Designing a minibinder for a Rid family hydrolase

The surface this binder covers is a largely hydrophobic patch, formed by a helix and a nearby strand that runs into a proline-containing loop. It belongs to a Rid family hydrolase from Gammaproteobacteria. All structures and changes in binding described here come from computation, and none has been measured.

Target sequence: GQMPTVPETNEMLLGTFSEQTHRVMQNLAIVLEAVGSGFEHVVQSRVFITNMGHFEEVNGVYASYFEDPLPTRTCIGVTGLAGGADVEVDMIAWIPPAK

Starting binder, 66 residues: SRELLLEVLESGEDREISLSDNLRLLFPRRDEDGFIEVVLYTRDDNGKIHILAVVPVIIPDEEEEQ

In silico complex, binder last:
Amino acid sequence: GQMPTVPETNEMLLGTFSEQTHRVMQNLAIVLEAVGSGFEHVVQSRVFITNMGHFEEVNGVYASYFEDPLPTRTCIGVTGLAGGADVEVDMIAWIPPAK
Amino acid sequence: SRELLLEVLESGEDREISLSDNLRLLFPRRDEDGFIEVVLYTRDDNGKIHILAVVPVIIPDEEEEQ
Repeated sequence: GQMPTVPETNEMLLGTFSEQTHRVMQNLAIVLEAVGSGFEHVVQSRVFITNMGHFEEVNGVYASYFEDPLPTRTCIGVTGLAGGADVEVDMIAWIPPAK
Repeated sequence: SRELLLEVLESGEDREISLSDNLRLLFPRRDEDGFIEVVLYTRDDNGKIHILAVVPVIIPDEEEEQ
């Protein structure tokens, strides 16, 4: 049957669109925290998806990492991404003064 | 942290910081536009680099905080 399990090869290591989105956002969070920033300081983001039929799934996970208001975002459907990924997120953030 | 990032920028060199055994950050030199691309990556036992994230960030120079 069809199971949304992680594939066994490079594709299987990436998982579902939701899992890939979580992984991407968690990696971004690590960078932002390390530099003293956070998702509330993101000024622009770009979301790249290899299958726009999964847009709502990806968007739901993506949005869960932000508090209102969300940053300006461009969502783009692409034919493919490096490494066989199905989701990629780029961000530009500023670093606030230390409190 | 921000203090670590500022220290790297003042040195004028690319810096690398270990977050854990296999997880690292690279802070490239600040360009003229004030953008810095922070790279999160891992390094496997064979020395191969796996880039997990590249984040351009803007660091204000204490100008327009107010």

The starting binder has no reliably predicted position on the target. It serves as the initial working design, meaning the best so far, against which each candidate is compared. Replacements are always in the binder.

1. Q: What does p.Arg2Thr do in the binder's first helix? A: The predicted effect is neutral. With arginine there is no dependable pose to compare, and the smaller Thr2 only grazes target Val35, Gly36, Ile95, Pro96 and Ala98. The starting binder remains the working design.

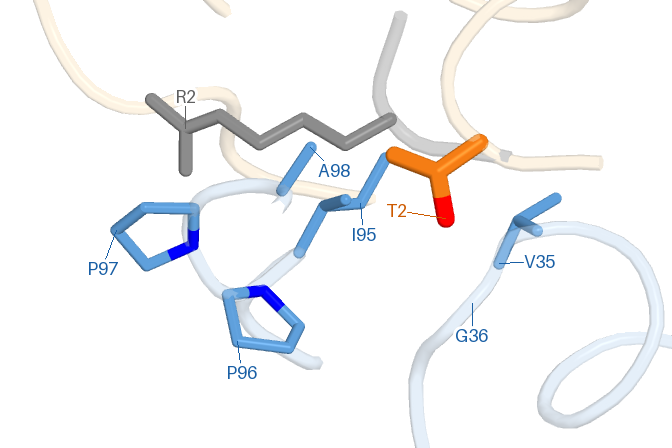
The p.Arg2Thr replacement near target Val35, Gly36 and Ile95 to Ala98, with the old side chain gray, the new one orange and target residues blue. Each close-up shows one of several predicted models, with close polar atoms joined by dashes; only those that persist from model to model count as bonds in the text.

2. Q: How does p.Ala53Leu fare in the binder's fourth strand? A: It is expected to hurt and is dropped. Leucine adds hydrophobic bulk, but neither version settles convincingly on the target, so contacts cannot explain the decline.

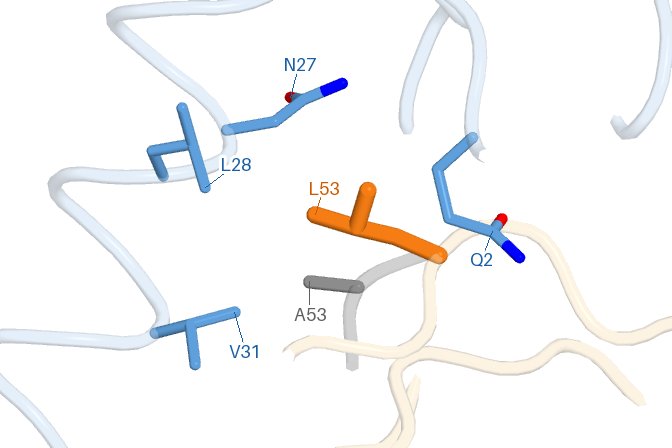
The p.Ala53Leu replacement with target Asn27, Leu28 and Val31.

3. Q: What about p.Pro56Thr, further along that strand? A: The modelled interface improves, and this becomes the working design. Where there was no trustworthy pose, Thr56 now makes backbone hydrogen bonds with target Met91 and Ala93 and rests against target Ile92. Proline lacks the amide hydrogen that a strand donates to its neighbour, so removing it probably lets the binder's strand pair with the target's.

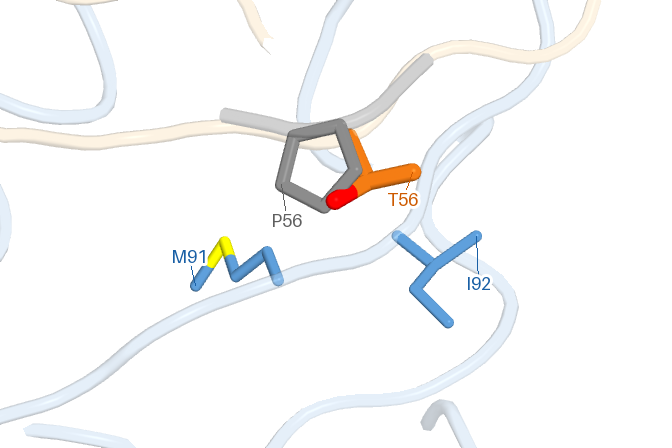
The p.Pro56Thr replacement beside target Met91 and Ile92.

4. Q: What follows from p.Ile58Arg, also in the fourth strand? A: The predicted effect is positive, and Arg58 is carried forward. Like isoleucine, arginine forms backbone hydrogen bonds with target Ala93 and Ile95 and lies against target Trp94, a ring that suits its long aliphatic stem. Packing on target Ile92 is lost, while binder Leu19 gains contact with target Ala34. A small shift in pose may contribute, but the local contacts do not explain the gain.

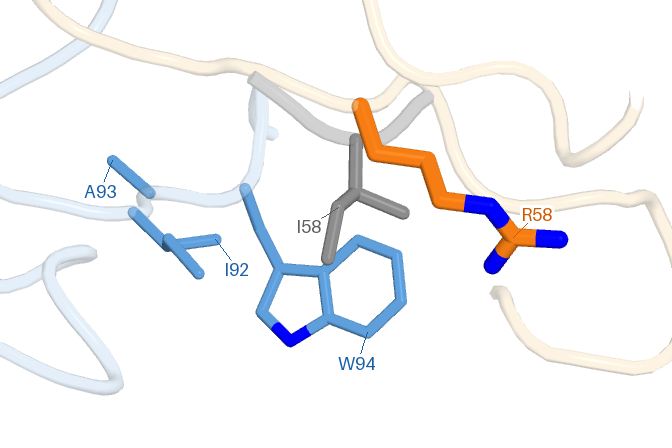
The p.Ile58Arg replacement with target Ile92, Ala93 and Trp94.

5. Q: What does p.Pro60Met do in the loop after that strand? A: It is expected to help and joins the working design. Proline packs only against target Trp94. Methionine keeps that contact, reaches target Pro97 and adds a backbone hydrogen bond with target Ile95. Freeing another backbone amide plausibly extends the strand pairing.

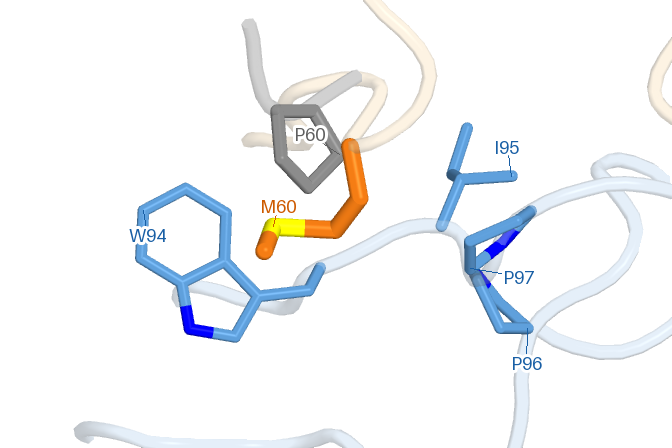
The p.Pro60Met replacement alongside target Trp94, Ile95, Pro96 and Pro97.

6. Q: How does p.Ile59Phe compare, at the end of the fourth strand? A: The modelled interface is about as good as before, so Ile59 stays. Both hydrophobic side chains sit against target Ile95. The ring finds no additional partner, and binder Leu5 loses its own contact with that target residue.

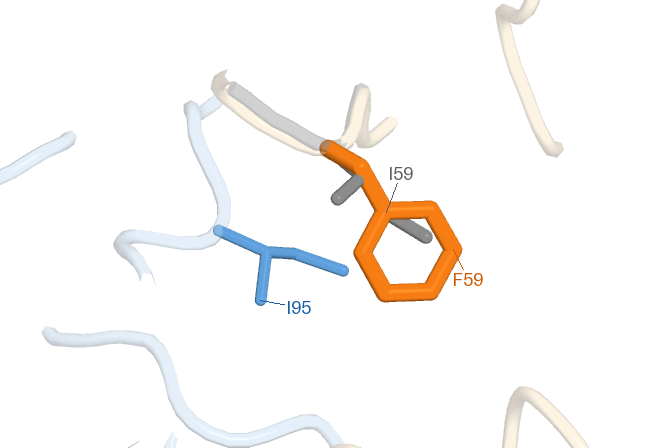
The p.Ile59Phe replacement next to target Ile95.

7. Q: What happens with p.Arg2Ala, p.Val55Ser, p.Met60Ala and p.Asp61Asn together? A: The modelled interface deteriorates sharply, and the set is discarded. In the working design, Arg2 meets target Ala98, Val55 packs against target Val31 and Met91, Met60 engages target Trp94, Ile95 and Pro97, and Asp61 brushes target Pro97. The candidate has no reliable pose at all. Trimming several packing side chains, including a hydrophobic valine that becomes polar, is a likely cause, but no single replacement can be blamed.

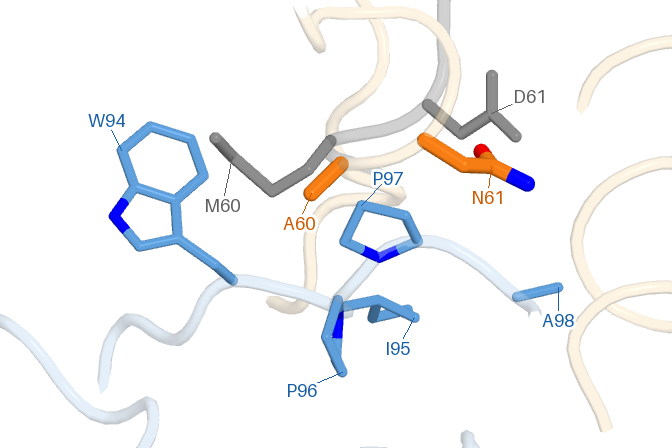
The p.Met60Ala and p.Asp61Asn replacements, laid onto the earlier design's pose, with target Trp94 to Ala98.

8. Q: What comes of p.Val54Thr in the fourth strand? A: It is expected to make little difference and is not adopted. Valine only skims target Leu28, Val89, Asp90 and Met91, and threonine skims all of these but Val89. The two have similar shapes, and such light contact seems to leave room for a hydroxyl in place of a methyl.

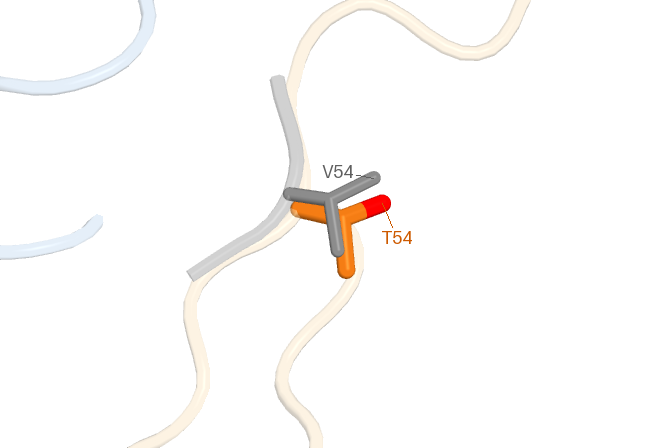
The p.Val54Thr replacement, with no target residue close enough to be drawn.

9. Q: And p.Ile59Leu? A: The predicted effect is negligible, and the working design keeps isoleucine. Leucine, which branches further from the backbone, reduces the packing against target Ile95 to a light touch. The exact hydrophobic shape here appears to matter little.

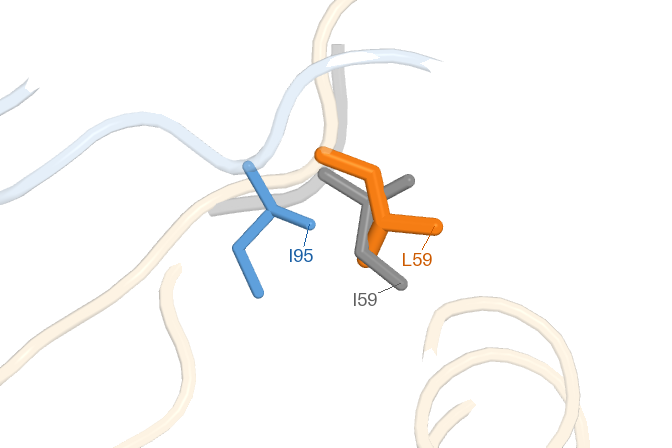
The p.Ile59Leu replacement beside target Ile95.

10. Q: What does p.Pro28Glu do in the binder's second strand? A: The modelled interface improves, and Glu28 is retained. Neither residue has a lasting contact with the target. Binder Phe27 gains packing on target Val35, while binder Ser1 loses a backbone hydrogen bond with target Ala34, and binder Arg2 and Leu5 lose packing on target Ala98 and Val35, respectively. Removing proline may ease the binder's own strand, though the contacts leave the benefit unexplained.

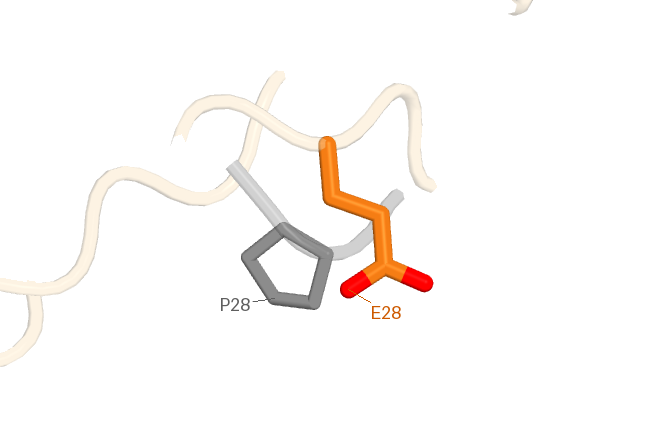
The p.Pro28Glu replacement, with no target residue near enough to show.

11. Q: How does p.Phe35Trp fare in a binder loop? A: Predicted binding stays about level, so Phe35 remains. Phenylalanine scarcely reaches target Ile92, whereas the larger tryptophan packs against both Ile92 and Trp94 of the target. More contact does not automatically make a better design.

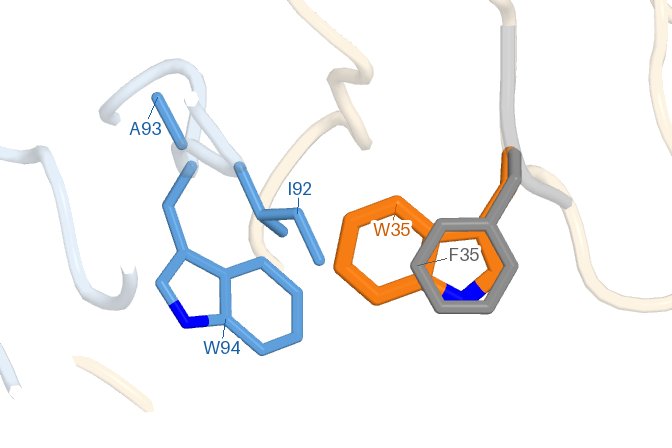
The p.Phe35Trp replacement with target Ile92, Ala93 and Trp94.

12. Q: What is the result of p.Thr56Ile? A: The predicted effect is neutral, and threonine stays. Isoleucine makes the same backbone hydrogen bonds with target Met91 and Ala93 and the same contact with target Ile92. Both residues are beta-branched and suit a strand, which suggests that the earlier gain comes from the backbone and does not need threonine's hydroxyl.

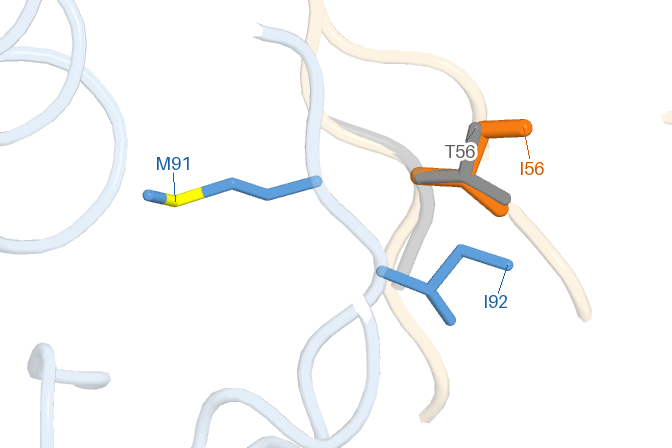
The p.Thr56Ile replacement against target Met91 and Ile92.

13. Q: What about p.Arg2Gln in the first helix? A: It is expected neither to help nor to hurt, and it is set aside. Arginine at this stage just grazes target Ala98, while glutamine's amide forms a hydrogen bond to the backbone of target Pro96. A bond at the rim probably earns little because water competes for the same groups.

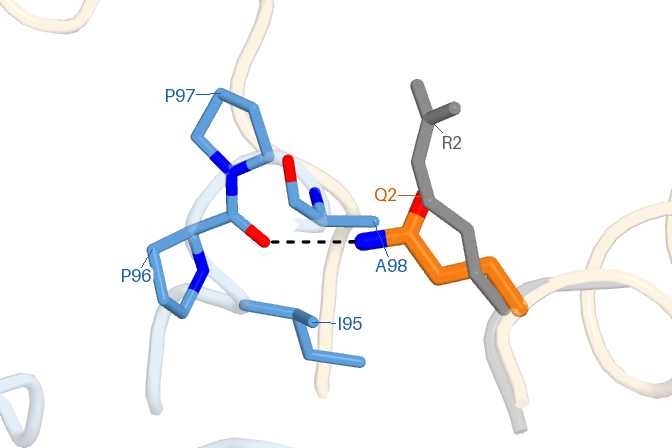
The p.Arg2Gln replacement near target Ile95, Pro96, Pro97 and Ala98.

14. Q: How does p.Leu25Ile compare in the second strand? A: The modelled interface holds roughly steady, and Leu25 is kept. Leucine packs against Val31 on the target helix, whereas isoleucine only brushes target Ala34. That particular contact seems dispensable, perhaps because binder Val55 also covers target Val31.

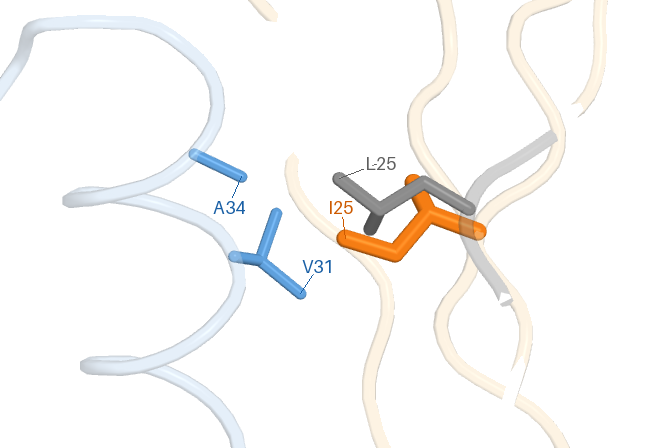
The p.Leu25Ile replacement with target Val31 and Ala34.

15. Q: What follows from combining p.Phe27Asn, p.Asp44Glu, p.Val55Ile and p.Thr56Ser? A: The predicted effect is strongly negative, and none is kept. Beforehand, Phe27 packs against target Val35, Val55 against target Val31 and Met91, and Thr56 pairs with the target strand, while Asp44 has no persistent target contact. Afterwards, no credible pose remains. Asparagine removes a hydrophobic ring, isoleucine may crowd position 55, and serine favors strands less than threonine does, but these possibilities cannot be separated.

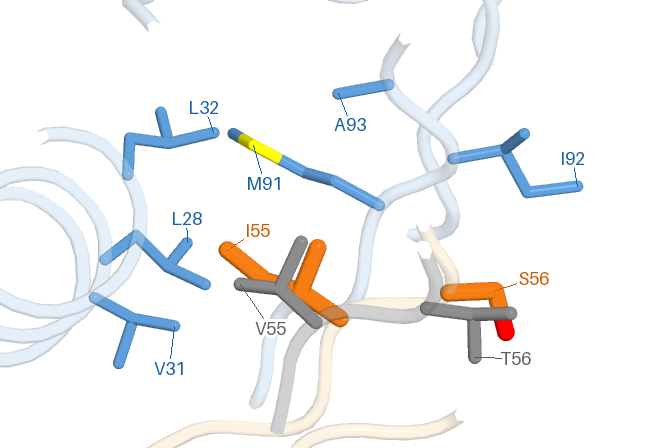
The p.Val55Ile and p.Thr56Ser replacements with target Leu28, Val31, Leu32 and Met91 to Ala93.

16. Q: What does p.Met60Val do? A: No real change is predicted, so methionine stays. In the current pose Met60 packs only against target Trp94. Valine does likewise and makes the backbone hydrogen bond with target Ile95, while binder Phe35 gains packing on target Trp94. Methionine's length thus looks unnecessary, provided a hydrophobic side chain and a free backbone amide are present.

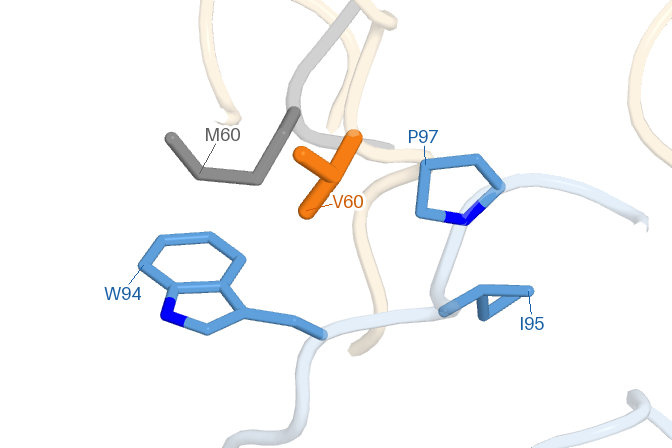
The p.Met60Val replacement beside target Trp94, Ile95 and Pro97.

17. Q: How do p.Leu6Arg, p.Ser20Ala, p.Val54Thr and p.Ile59Phe fare together? A: They are expected to help, and all four enter the working design. Position 6 in the first helix and position 20 in the first strand have no steady target contact before or after. Position 54 still skims target Leu28, Asp90 and Met91, and position 59 still packs against target Ile95. Binder Arg2 and Leu5 regain target Ala98 and Val35, respectively, as binder Phe27 loses target Val35. The first helix may be better seated, but no one replacement earns the credit: those at 54 and 59 are each neutral alone on an earlier design, and the others are untested singly.

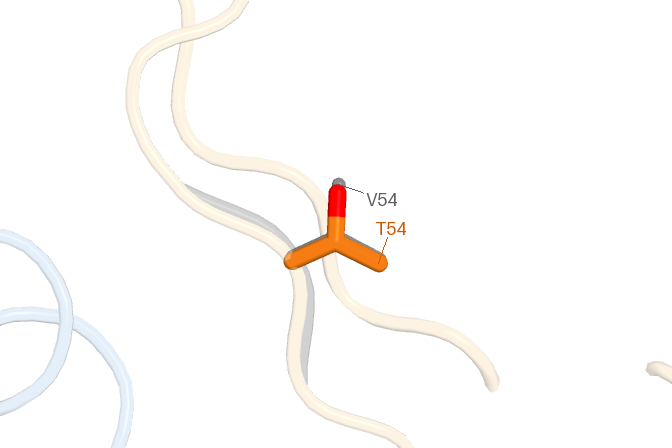
The p.Val54Thr replacement in this candidate, with no target residue close enough to appear.

18. Q: What comes of p.Arg58Tyr? A: The predicted effect is close to nil, and Arg58 stays. Tyrosine preserves the backbone hydrogen bonds with target Ala93 and Ile95 and the packing on target Trp94. It adds packing on target Ile92 and Ala93, while binder Met60 loses contact with target Pro97. A positive charge therefore seems unnecessary here.

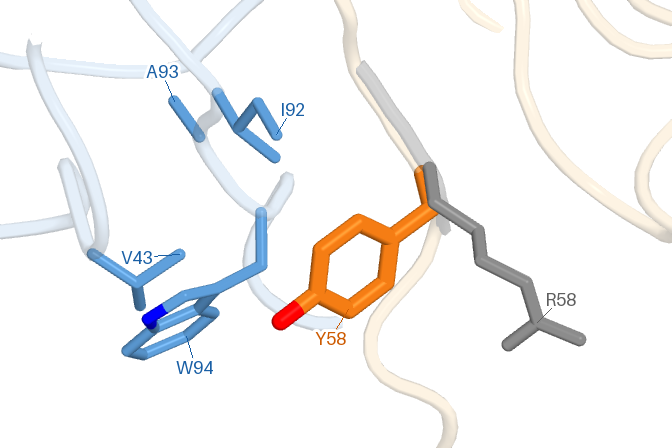
The p.Arg58Tyr replacement with target Val43, Ile92, Ala93 and Trp94.

19. Q: What does p.Leu40His do in the binder's third strand? A: The modelled interface deteriorates, so leucine is retained. Leu40 packs against Asn27, Ile30 and Val31 of the target helix, and histidine keeps only the latter two. A flat, polar ring probably fits this mostly aliphatic surface less well.

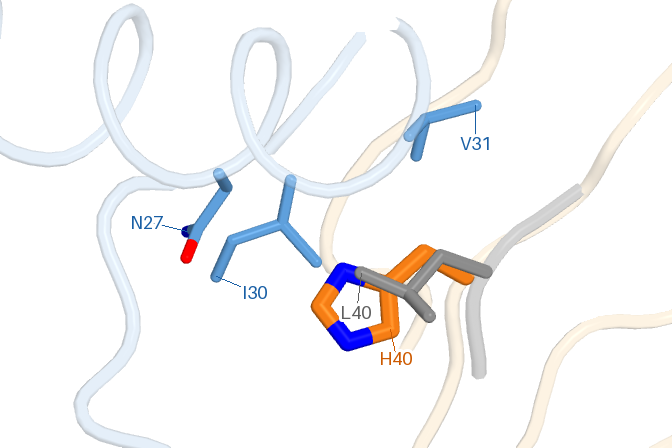
The p.Leu40His replacement against target Asn27, Ile30 and Val31.

The best design overall is candidate 17, carrying p.Leu6Arg, p.Ser20Ala, p.Pro28Glu, p.Val54Thr, p.Pro56Thr, p.Ile58Arg, p.Ile59Phe and p.Pro60Met. It is predicted to be far better than the starting binder, with a confidently modelled interface.

Final sequence: SRELLREVLESGEDREISLADNLRLLFERRDEDGFIEVVLYTRDDNGKIHILATVTVRFMDEEEEQ

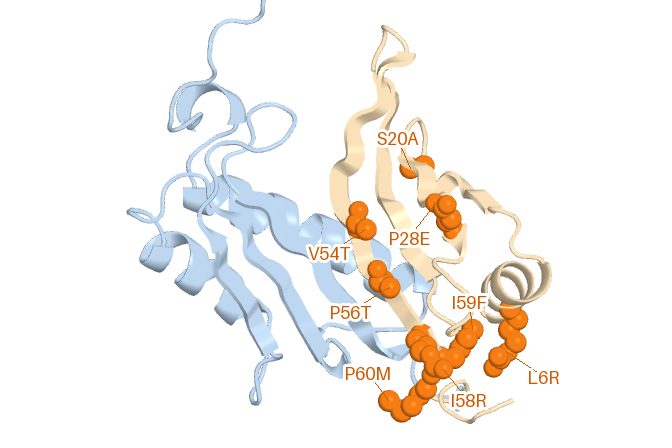
The final complex, with the target pale blue, the binder pale orange and side chains that differ from the start as orange spheres.

For this target, the predictions favor a binder strand that pairs with the target's strand. Binder positions 56, 58 and 60 make the backbone hydrogen bonds to target Met91, Ala93 and Ile95, so proline is best avoided at 56 and 60. Threonine or isoleucine suits 56. Arginine or tyrosine at 58, and methionine or valine at 60, provide packing against target Trp94. Hydrophobic residues at 57 and 59 cover target Ile95, with some freedom of shape at 59.

The predictions also favor mostly aliphatic cover for the target helix. Binder Val38 meets target Val31 and Val35, Leu40 meets target Asn27, Ile30 and Val31, and Val55 bridges target Val31 and Met91. Binder Leu52 and Ala53 lie against target Asn27, with Ala53 also reaching target Leu28. At the rim, binder Leu5 packs on target Val35, and Arg2 engages target Pro96 and Ala98, though position 2 tolerates other polar residues.

Histidine at 40 is disfavored, as is leucine at 53 in the starting binder. Val55 is prudent to keep, since both candidates that alter it lose their pose, although each carries other replacements too. Extra contacts at the rim bring little predicted benefit compared with an unbroken paired strand and well-fitted hydrophobic packing beside it.